Interface mutations in an antibody Fv designed against a cyanobacterial nucleotidyl transferase domain

The binder covered a surface of two loops and the neighboring strands and helices on a polymerase nucleotidyl transferase domain-containing protein from Cyanophyceae. All structures and binding effects described here were computed, and none was measured.

Target sequence: MTSTSPRTEQVLSTLRLHRGDWQKRFHVVDIGIFGSVARGDARPDSDVDVWVRLEPLTPYALVHLKQELETLLSTAVDLVRLRERMNPSLKQRILDEGLRP

Starting Fv: VH: QVQLVQSGAEVKKPGASVKVSCKASGYTFTKHTIEWVRQAPRQGLEWMGEISFGDGNTRLNQKFKDRVTMTRDTSTSTVYMELSSLRSEDTAVYYCARLGNPIGIDYWGQGTLVTVSS VL: DIVMTQTPLSLSVTPGQPASISCRSSQSLLTSGGWDELYWYLHKPGQPPQLLIYEVLSRFSGVPDRFSGSGSGTDFTLKISRVEAEDVGVYYCMQDLQLPLTFGGGTKVEIK

Structure prediction before any mutation:
């Protein structure tokens, strides 16, 4: 159907390389992307939308993970926790558009 | 920073309606849900319902569902809670609060006192 | 609806002494992911409710480390290791597992 863009694959590769470390340090049990980078229609300077399942959520985990992602990807990252009780529209976007590494 | 600013205090007669506003700032409005919680004098906290800001969908506590309407205005980042057929027991401070990410209900508005008296 | 029962209804605590507040839910608050959706709020006089503890164990930003949470399933506890004057208020547990959201009846903490 649509080919995966080079930027999409670059982001997914970065997530794949680091997810084991993040599991240990931040309790990341699942991670992926959504939004324009996942759809393959992102501009080169677009923020990367990242979803993450943290179990448990610990203080500062998202702040630190966001900082690492922004460093690794050299761009702004919108990091969102996927959980059962969250905004329904946002959850549906992640379910519809989400890609796992 | 996240901020929820509510409209001012209201005095109403039984049978009237009140509409309380809650203006959000400091975060992306399409990604949040606003909760409404009230507290009558010397009583506990009671959840009234919620509105998803992005699509306007609501979930209401069945206790209030016939009397509560929640709406939003995306251009002003404002949600509204309207309670109709007011009774004296509806006298309370009404709070809006954000269902945030990653945590849950984290930030609350300053509260709006609604007094229902003849 | 999930019923949240708090005990005690009030505490009068000597400054510097510990306090313990119990919250019991009518059904398990455990999510499929293995964590309980149990929250603690402090409602100080003249202020909106403040989040203290989320997901049983985790302190919200700016909350002193003298506050700690514990428990699982249906039984939860908030502890204040050394009560200070600024800790006065009504403490509420809340479940955010399912709608309607429900709060415990509150525990008033006072300094004696």
């Amino acid at each position: 159907m649509t080919s995966t863009s080079p930027r999409t694959e670059q982001v997914l590769s970065t997530l794949r390389l680091h997810r084991g470390d993040w599991q240990k340090r931040f309790h990341v049990v699942d991670i992926g992307i959504f939004g324009s980078v996942a759809r393959g229609d992102a501009r080169p300077d677009s923020d990367v939308d990242v979803w993450v399942r943290l179990e448990p959520l610990t203080p500062y985990a998202l702040v630190h993970l966001k900082q690492e992602l922004e460093t690794l990807l050299s761009t702004a990252v919108d990091l969102v926790r996927l959980r059962e009780r969250m905004n329904p529209s946002l959850k549906q976007r992640i379910l519809d558009e989400g890609l796992r590494p | 920073q996240v901020q929820l600013v509510q409209s001012g205090a209201e005095v109403k007669k039984p049978g009237a309606s009140v509409k309380v506003s809650c203006k959000a700032s400091g975060y992306t409005f399409t990604k949040h849900t606003i909760e409404w919680v009230r507290q009558a004098p010397r009583q506990g906290l009671e959840w009234m319902g919620e509105i998803s800001f992005g699509d306007g969908n609501t979930r209401l506590n069945q206790k209030f569902k016939d009397r509560v309407t929640m709406t939003r205005d995306t251009s002003t980042s404002t949600v509204y809670m309207e309670l109709s057929s007011l009774r004296s027991e509806d006298t309370a401070v009404y709070y809006c609060a954000r269902l945030g990410n990653p945590i849950g209900i984290d930030y609350w508005g300053q509260g709006t006192l609604v007094t229902v008296s003849s | 609806d999930i019923v949240m029962t708090q005990t005690p209804l009030s505490l009068s605590v000597t400054p510097g002494q510990p306090a313990s507040i119990s919250c019991r839910s009518s059904q398990s608050l455990l999510t499929s992911g293995g964590w309980d959706e149990l929250y603690w709020y402090l409602h100080k006089p003249g202020q909106p409710p403040q989040l203290l503890i989320y997901e049983v164990l985790s302190r919200f930003s700016g909350v002193p480390d003298r506050f700690s949470g514990s428990g699982s399933g249906t039984d939860f506890t908030l502890k204040i290791s050394r009560v200070e004057a600024e800790d006065v208020g009504v403490y509420y547990c809340m479940q955010d597992l399912q709608l309607p959201l429900t709060f415990g009846g509150g525990t008033k903490v006072e300094i004696k």

Residues are numbered sequentially along each chain, without an antibody numbering scheme. One target loop ran from Glu55 to Tyr60. The other carried Arg83, Arg85 and Asn87, and linked a strand bearing Arg81 to a helix beginning at Pro88.

1. With heavy-chain I103L, the binder was predicted to bind worse than the starting design, which remained the running best. Ile103, in CDR-H3, had only grazed target Leu57 and Arg83. The variant could not be placed reliably on the target, so contacts did not explain the loss.

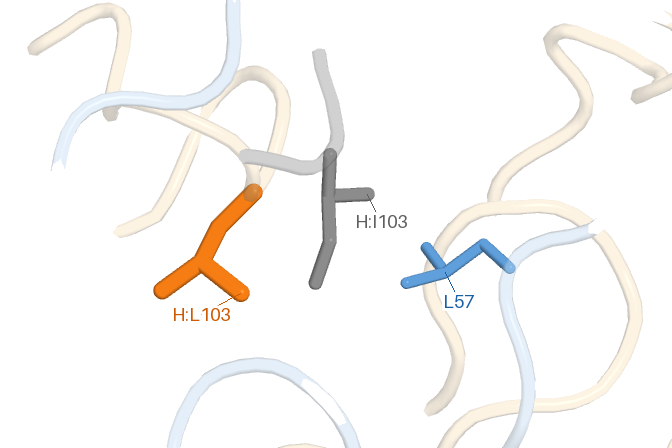
Heavy-chain I103L near target Leu57, with the old side chain in gray, the new one in orange and the target in blue. These views use one predicted model apiece and draw its polar contacts as dashes; the discussion ignores those that don't recur across predictions.

2. All told, the heavy-chain P102D variant was predicted to bind more weakly. Pro102, in CDR-H3, had rested against target Leu57, Leu62 and Arg81, and its backbone had hydrogen-bonded to Arg81. No dependable pose emerged for the variant, but a carboxylate probably suited these partly hydrophobic surroundings poorly.

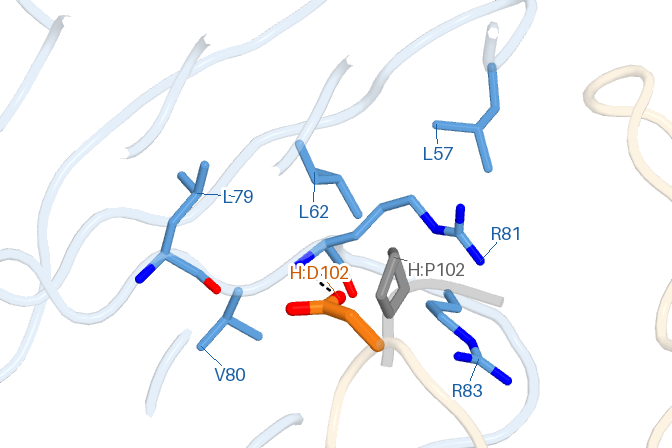
Heavy-chain P102D among target Leu57, Leu62, Leu79, Val80, Arg81 and Arg83.

3. Predicted affinity for the light-chain S32N variant stayed about the same, and the mutation was not kept. Ser32, in CDR-L1, had hydrogen-bonded to target Glu84, whereas asparagine made no lasting contact. That bond apparently contributed little.

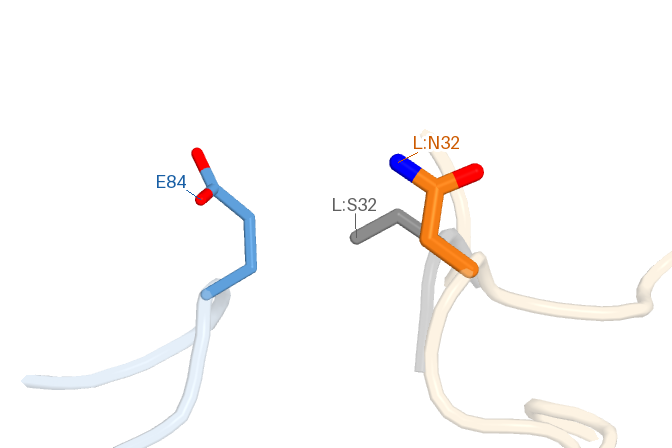
Light-chain S32N beside target Glu84.

4. Modelled affinity following light-chain W35N increased greatly, and this variant became the running best. Trp35, in CDR-L1, had lain against target Glu55 and Pro56. Asparagine instead met target Pro56 and Leu57 and hydrogen-bonded to the Leu57 backbone, suggesting that a compact amide fitted this loop better than a bulky ring. Elsewhere, heavy-chain Ser52 gained contact with target Pro88 and light-chain Leu57 with target Pro59, while heavy-chain Asp55 lost its hydrogen bond to target Ser89.

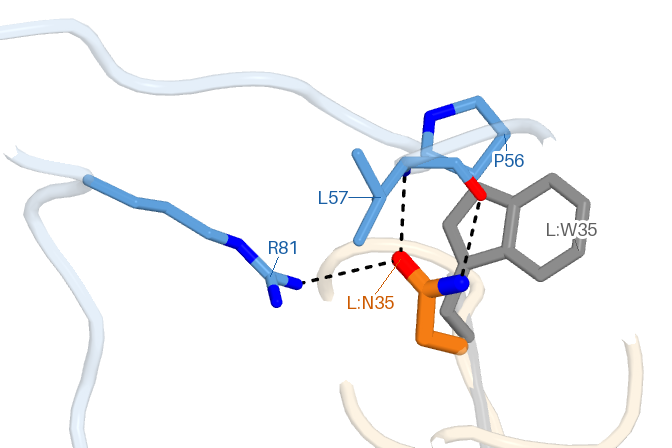
Light-chain W35N with target Pro56, Leu57 and Arg81, the old binder laid onto the new pose.

5. As for heavy-chain T33F, the binder ended up with far worse predicted binding. Thr33, in CDR-H1, had hydrogen-bonded to target Asn87. Phenylalanine touched target Met86, Asn87 and Pro88 but lacked that bond, and heavy-chain Ser52 lost contact with Pro88. The added packing seemed a poor substitute for the polar contact.

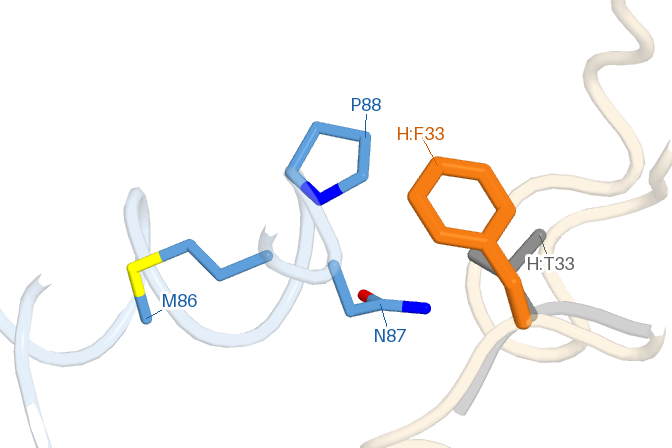
Heavy-chain T33F beside target Met86, Asn87 and Pro88.

6. The heavy-chain E35D variant was computed to bind more weakly. Both acids at this CDR-H1 position formed a salt bridge with target Arg85, and the variant added contacts from heavy-chain Asp55 to target Ser89 and from heavy-chain Leu99 to target Met86. The contacts left the loss unexplained, although the shorter acid may have reached Arg85 with poorer geometry.

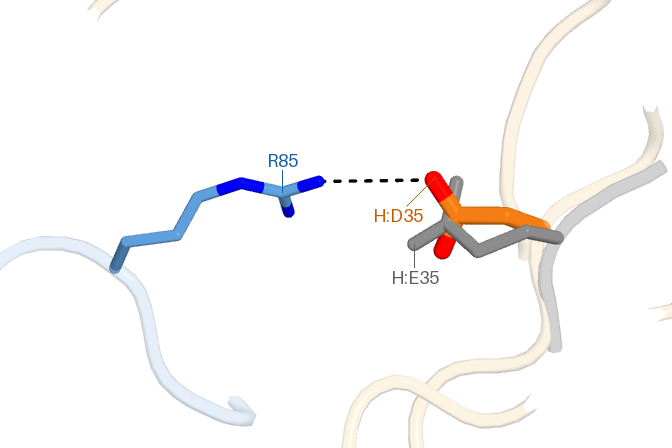
Heavy-chain E35D beside target Arg85.

7. Predicted affinity for the light-chain L57F variant went down. The CDR-L2 leucine had leaned on target Pro59, whereas phenylalanine held no consistent contact. The rigid ring may have been unable to settle where the branched side chain had.

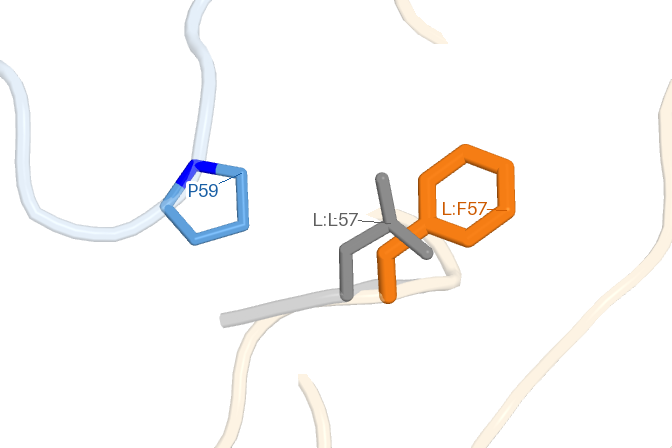
Light-chain L57F near target Pro59.

8. Relative to the running best, computed affinity following heavy-chain D55H decreased sharply. Asp55, in CDR-H2, had only brushed target Pro88 and Ser89, while histidine sat against Ser89 and hydrogen-bonded to it. Other contacts formed with target Arg83, Arg85 and Met86, but heavy-chain Asn101 and Pro102 lost their hydrogen bonds to target Arg81. Loosening CDR-H3 plausibly outweighed the gains.

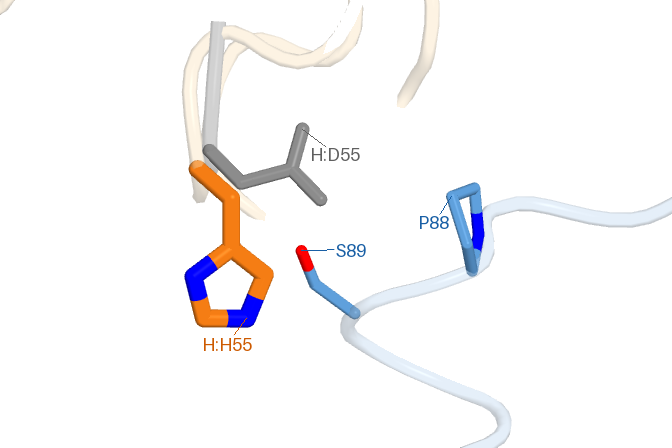
Heavy-chain D55H beside target Pro88 and Ser89.

9. With heavy-chain T33I, the binder was predicted to bind worse. Isoleucine touched target Asn87 without threonine's hydrogen bond, and heavy-chain Ser52 again lost contact with target Pro88. Together with the phenylalanine result, this pointed to a preference for a small side chain bearing a hydroxyl.

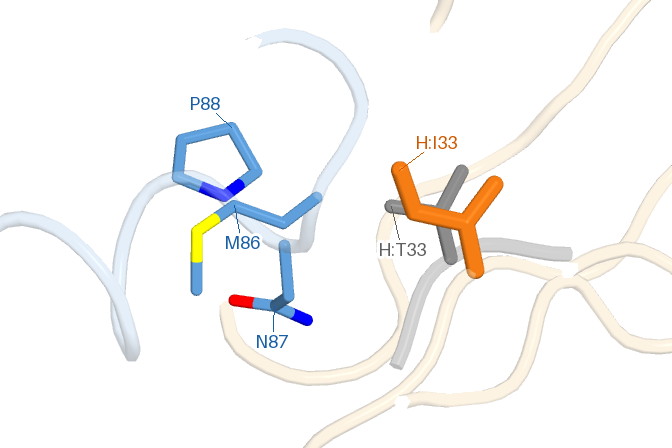
Heavy-chain T33I beside target Met86, Asn87 and Pro88.

10. Overall, the light-chain N35S variant bound more weakly in the model. Serine hydrogen-bonded to target Glu55 but gave up asparagine's contacts with Pro56 and Leu57, perhaps being too short to reach the Leu57 backbone. The heavy chain also gained hydrogen bonds to target Ser89 and lost packing against Pro88 and Leu90.

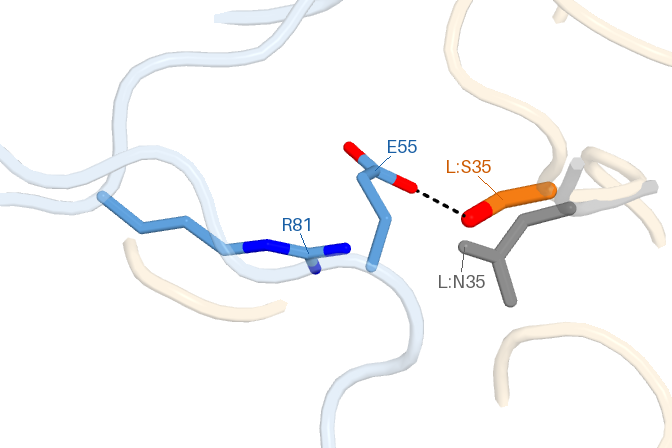
Light-chain N35S with target Glu55 and Arg81, the old binder laid onto the new pose.

11. Predicted affinity for the light-chain S58K variant fell steeply. Ser58, in CDR-L2, had scarcely reached target Thr58 and Pro59. Lysine hydrogen-bonded to the backbone of target Leu57, while light-chain Asn35 lost contact with target Pro56. The long, positive side chain may have disturbed the asparagine's fit on the same loop.

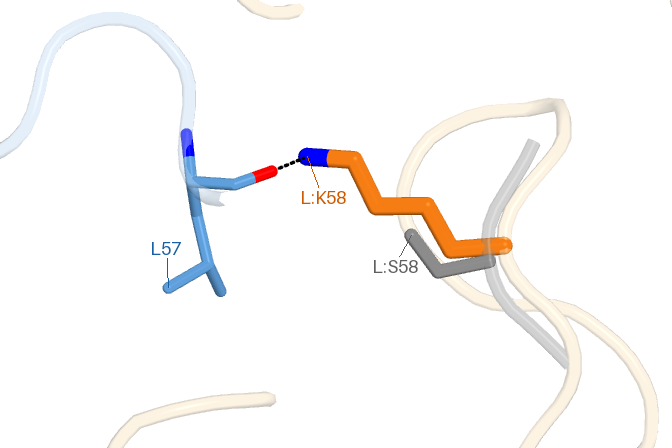
Light-chain S58K with target Leu57, the old binder laid onto the new pose.

12. Expected affinity following light-chain Y39K decreased greatly. Tyr39, in CDR-L1, had hydrogen-bonded to target Arg83. The variant's placement was uncertain, but repulsion between lysine and that arginine was a plausible cause.

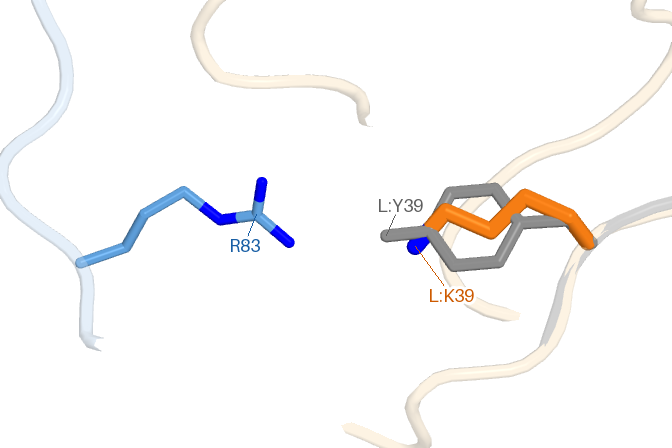
Light-chain Y39K with target Arg83, the variant laid onto the earlier design's pose.

13. As for light-chain D96Y, predicted binding ended up far worse. Asp96, in CDR-L3, had lain against target Arg85 and formed a salt bridge with it. The variant gave no trustworthy pose, so this result alone could not separate lost charge from added bulk.

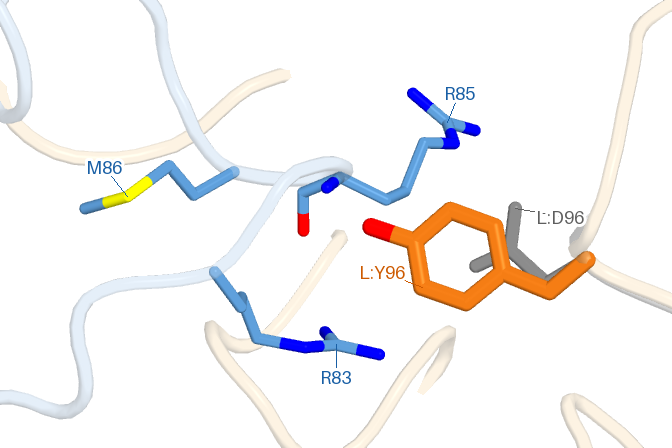
Light-chain D96Y with target Arg83, Arg85 and Met86, the variant laid onto the earlier design's pose.

14. All told, the light-chain D96Q variant was predicted to bind about as well as the running best, and it was not kept. Glutamine lost the salt bridge and only skimmed target Arg85, while light-chain Leu101 came into contact with that arginine. The charge therefore seemed dispensable, making bulk the likelier problem with tyrosine.

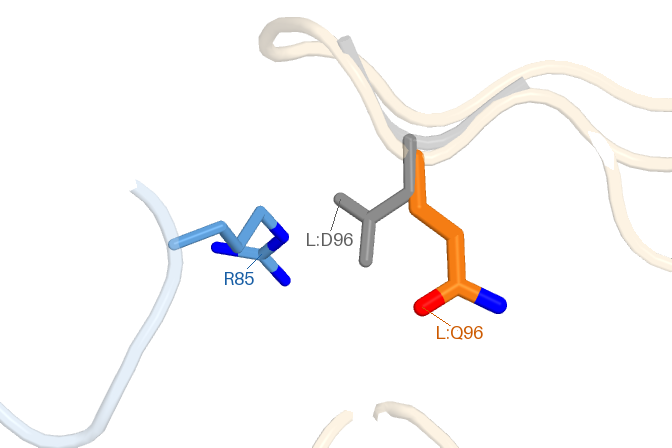
Light-chain D96Q beside target Arg85.

15. Predicted affinity for the heavy-chain S52D variant went up, and it became the running best. In CDR-H2, aspartate preserved serine's hydrogen bond to target Asn87 and its contact with Pro88, and added bonds to the side chain and backbone of Ser89. A carboxylate probably suited the start of this helix, where backbone amides typically lack partners. Heavy-chain Leu99 also gained contact with target Met86, while light-chain Leu57 lost contact with target Pro59.

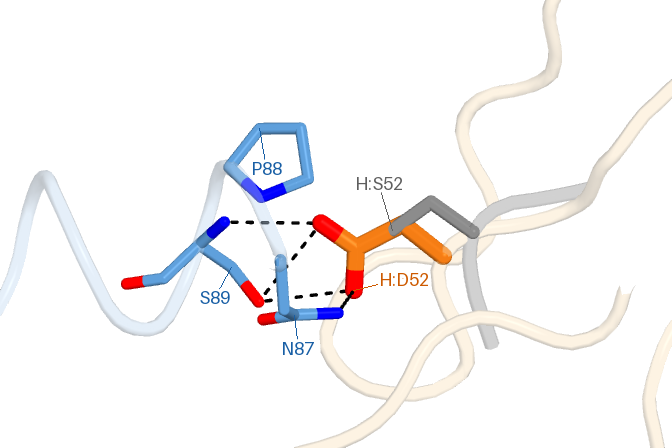
Heavy-chain S52D beside target Asn87, Pro88 and Ser89.

16. With the running best as reference, modelled affinity following heavy-chain P102L increased, and the mutation was kept. Proline had contacted target Leu62 and Arg81. Leucine nestled against target Leu62, Leu79 and Val80 and retained the backbone hydrogen bond to Arg81. Given the earlier loss with aspartate, fuller hydrophobic packing was the likely benefit. Heavy-chain Gly100 gained a backbone hydrogen bond to target Arg83, and heavy-chain Asn101 traded its earlier contacts with target Arg81 for a bond between backbones. Light-chain Glu37 lost its salt bridge to target Arg83.

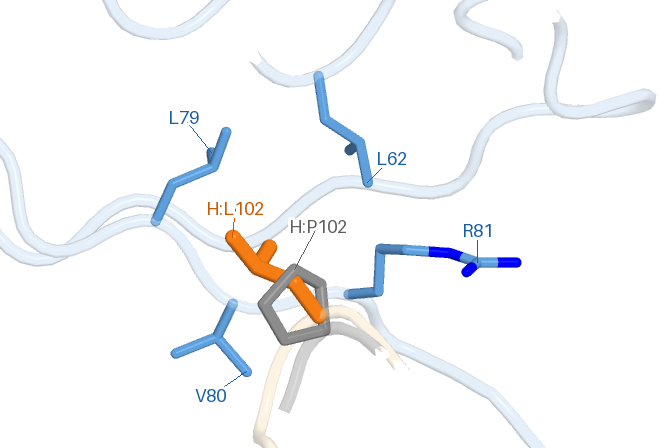
Heavy-chain P102L among target Leu62, Leu79, Val80 and Arg81.

The best design combined light-chain W35N with heavy-chain S52D/P102L. It was predicted to bind far better than the starting Fv, and its interface was modelled with confidence.

Final Fv: VH: QVQLVQSGAEVKKPGASVKVSCKASGYTFTKHTIEWVRQAPRQGLEWMGEIDFGDGNTRLNQKFKDRVTMTRDTSTSTVYMELSSLRSEDTAVYYCARLGNLIGIDYWGQGTLVTVSS VL: DIVMTQTPLSLSVTPGQPASISCRSSQSLLTSGGNDELYWYLHKPGQPPQLLIYEVLSRFSGVPDRFSGSGSGTDFTLKISRVEAEDVGVYYCMQDLQLPLTFGGGTKVEIK

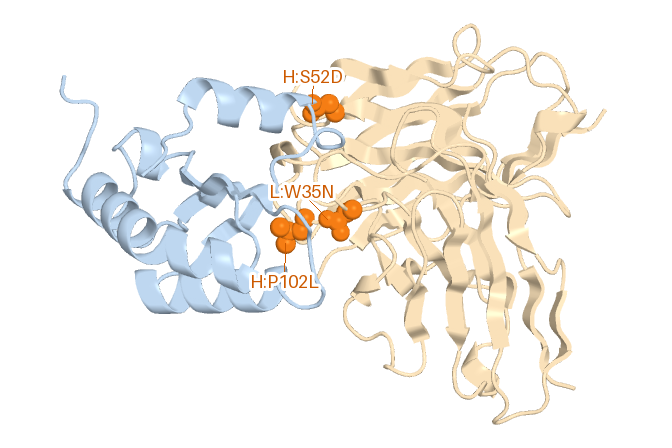
The final complex, with the target in pale blue, the binder in pale orange and the side chains of light-chain W35N and heavy-chain S52D/P102L as orange spheres.

For this target, the predictions favored a compact amide at light-chain position 35 to bond with the target Leu57 backbone, a carboxylate at heavy-chain position 52 for target Asn87 and Ser89, and an aliphatic side chain at heavy-chain position 102 for target Leu62, Leu79 and Val80. They also favored keeping heavy-chain Thr33 for target Asn87, the longer acid at heavy-chain Glu35 for target Arg85, light-chain Leu57 near target Pro59, and light-chain Tyr39. Heavy-chain Lys31 and Glu50 and light-chain Glu55 supplied further salt bridges but were never varied.

The predictions disfavored hydrophobic replacements at heavy-chain position 33, histidine at 55, an acid at 102 and leucine at 103. In the light chain, they disfavored aromatic rings at positions 35, 57 and 96 and lysine at 39 and 58. More broadly, they favored preserving the CDR-H3 hydrogen bonds to target Arg81 over adding contacts elsewhere at their expense.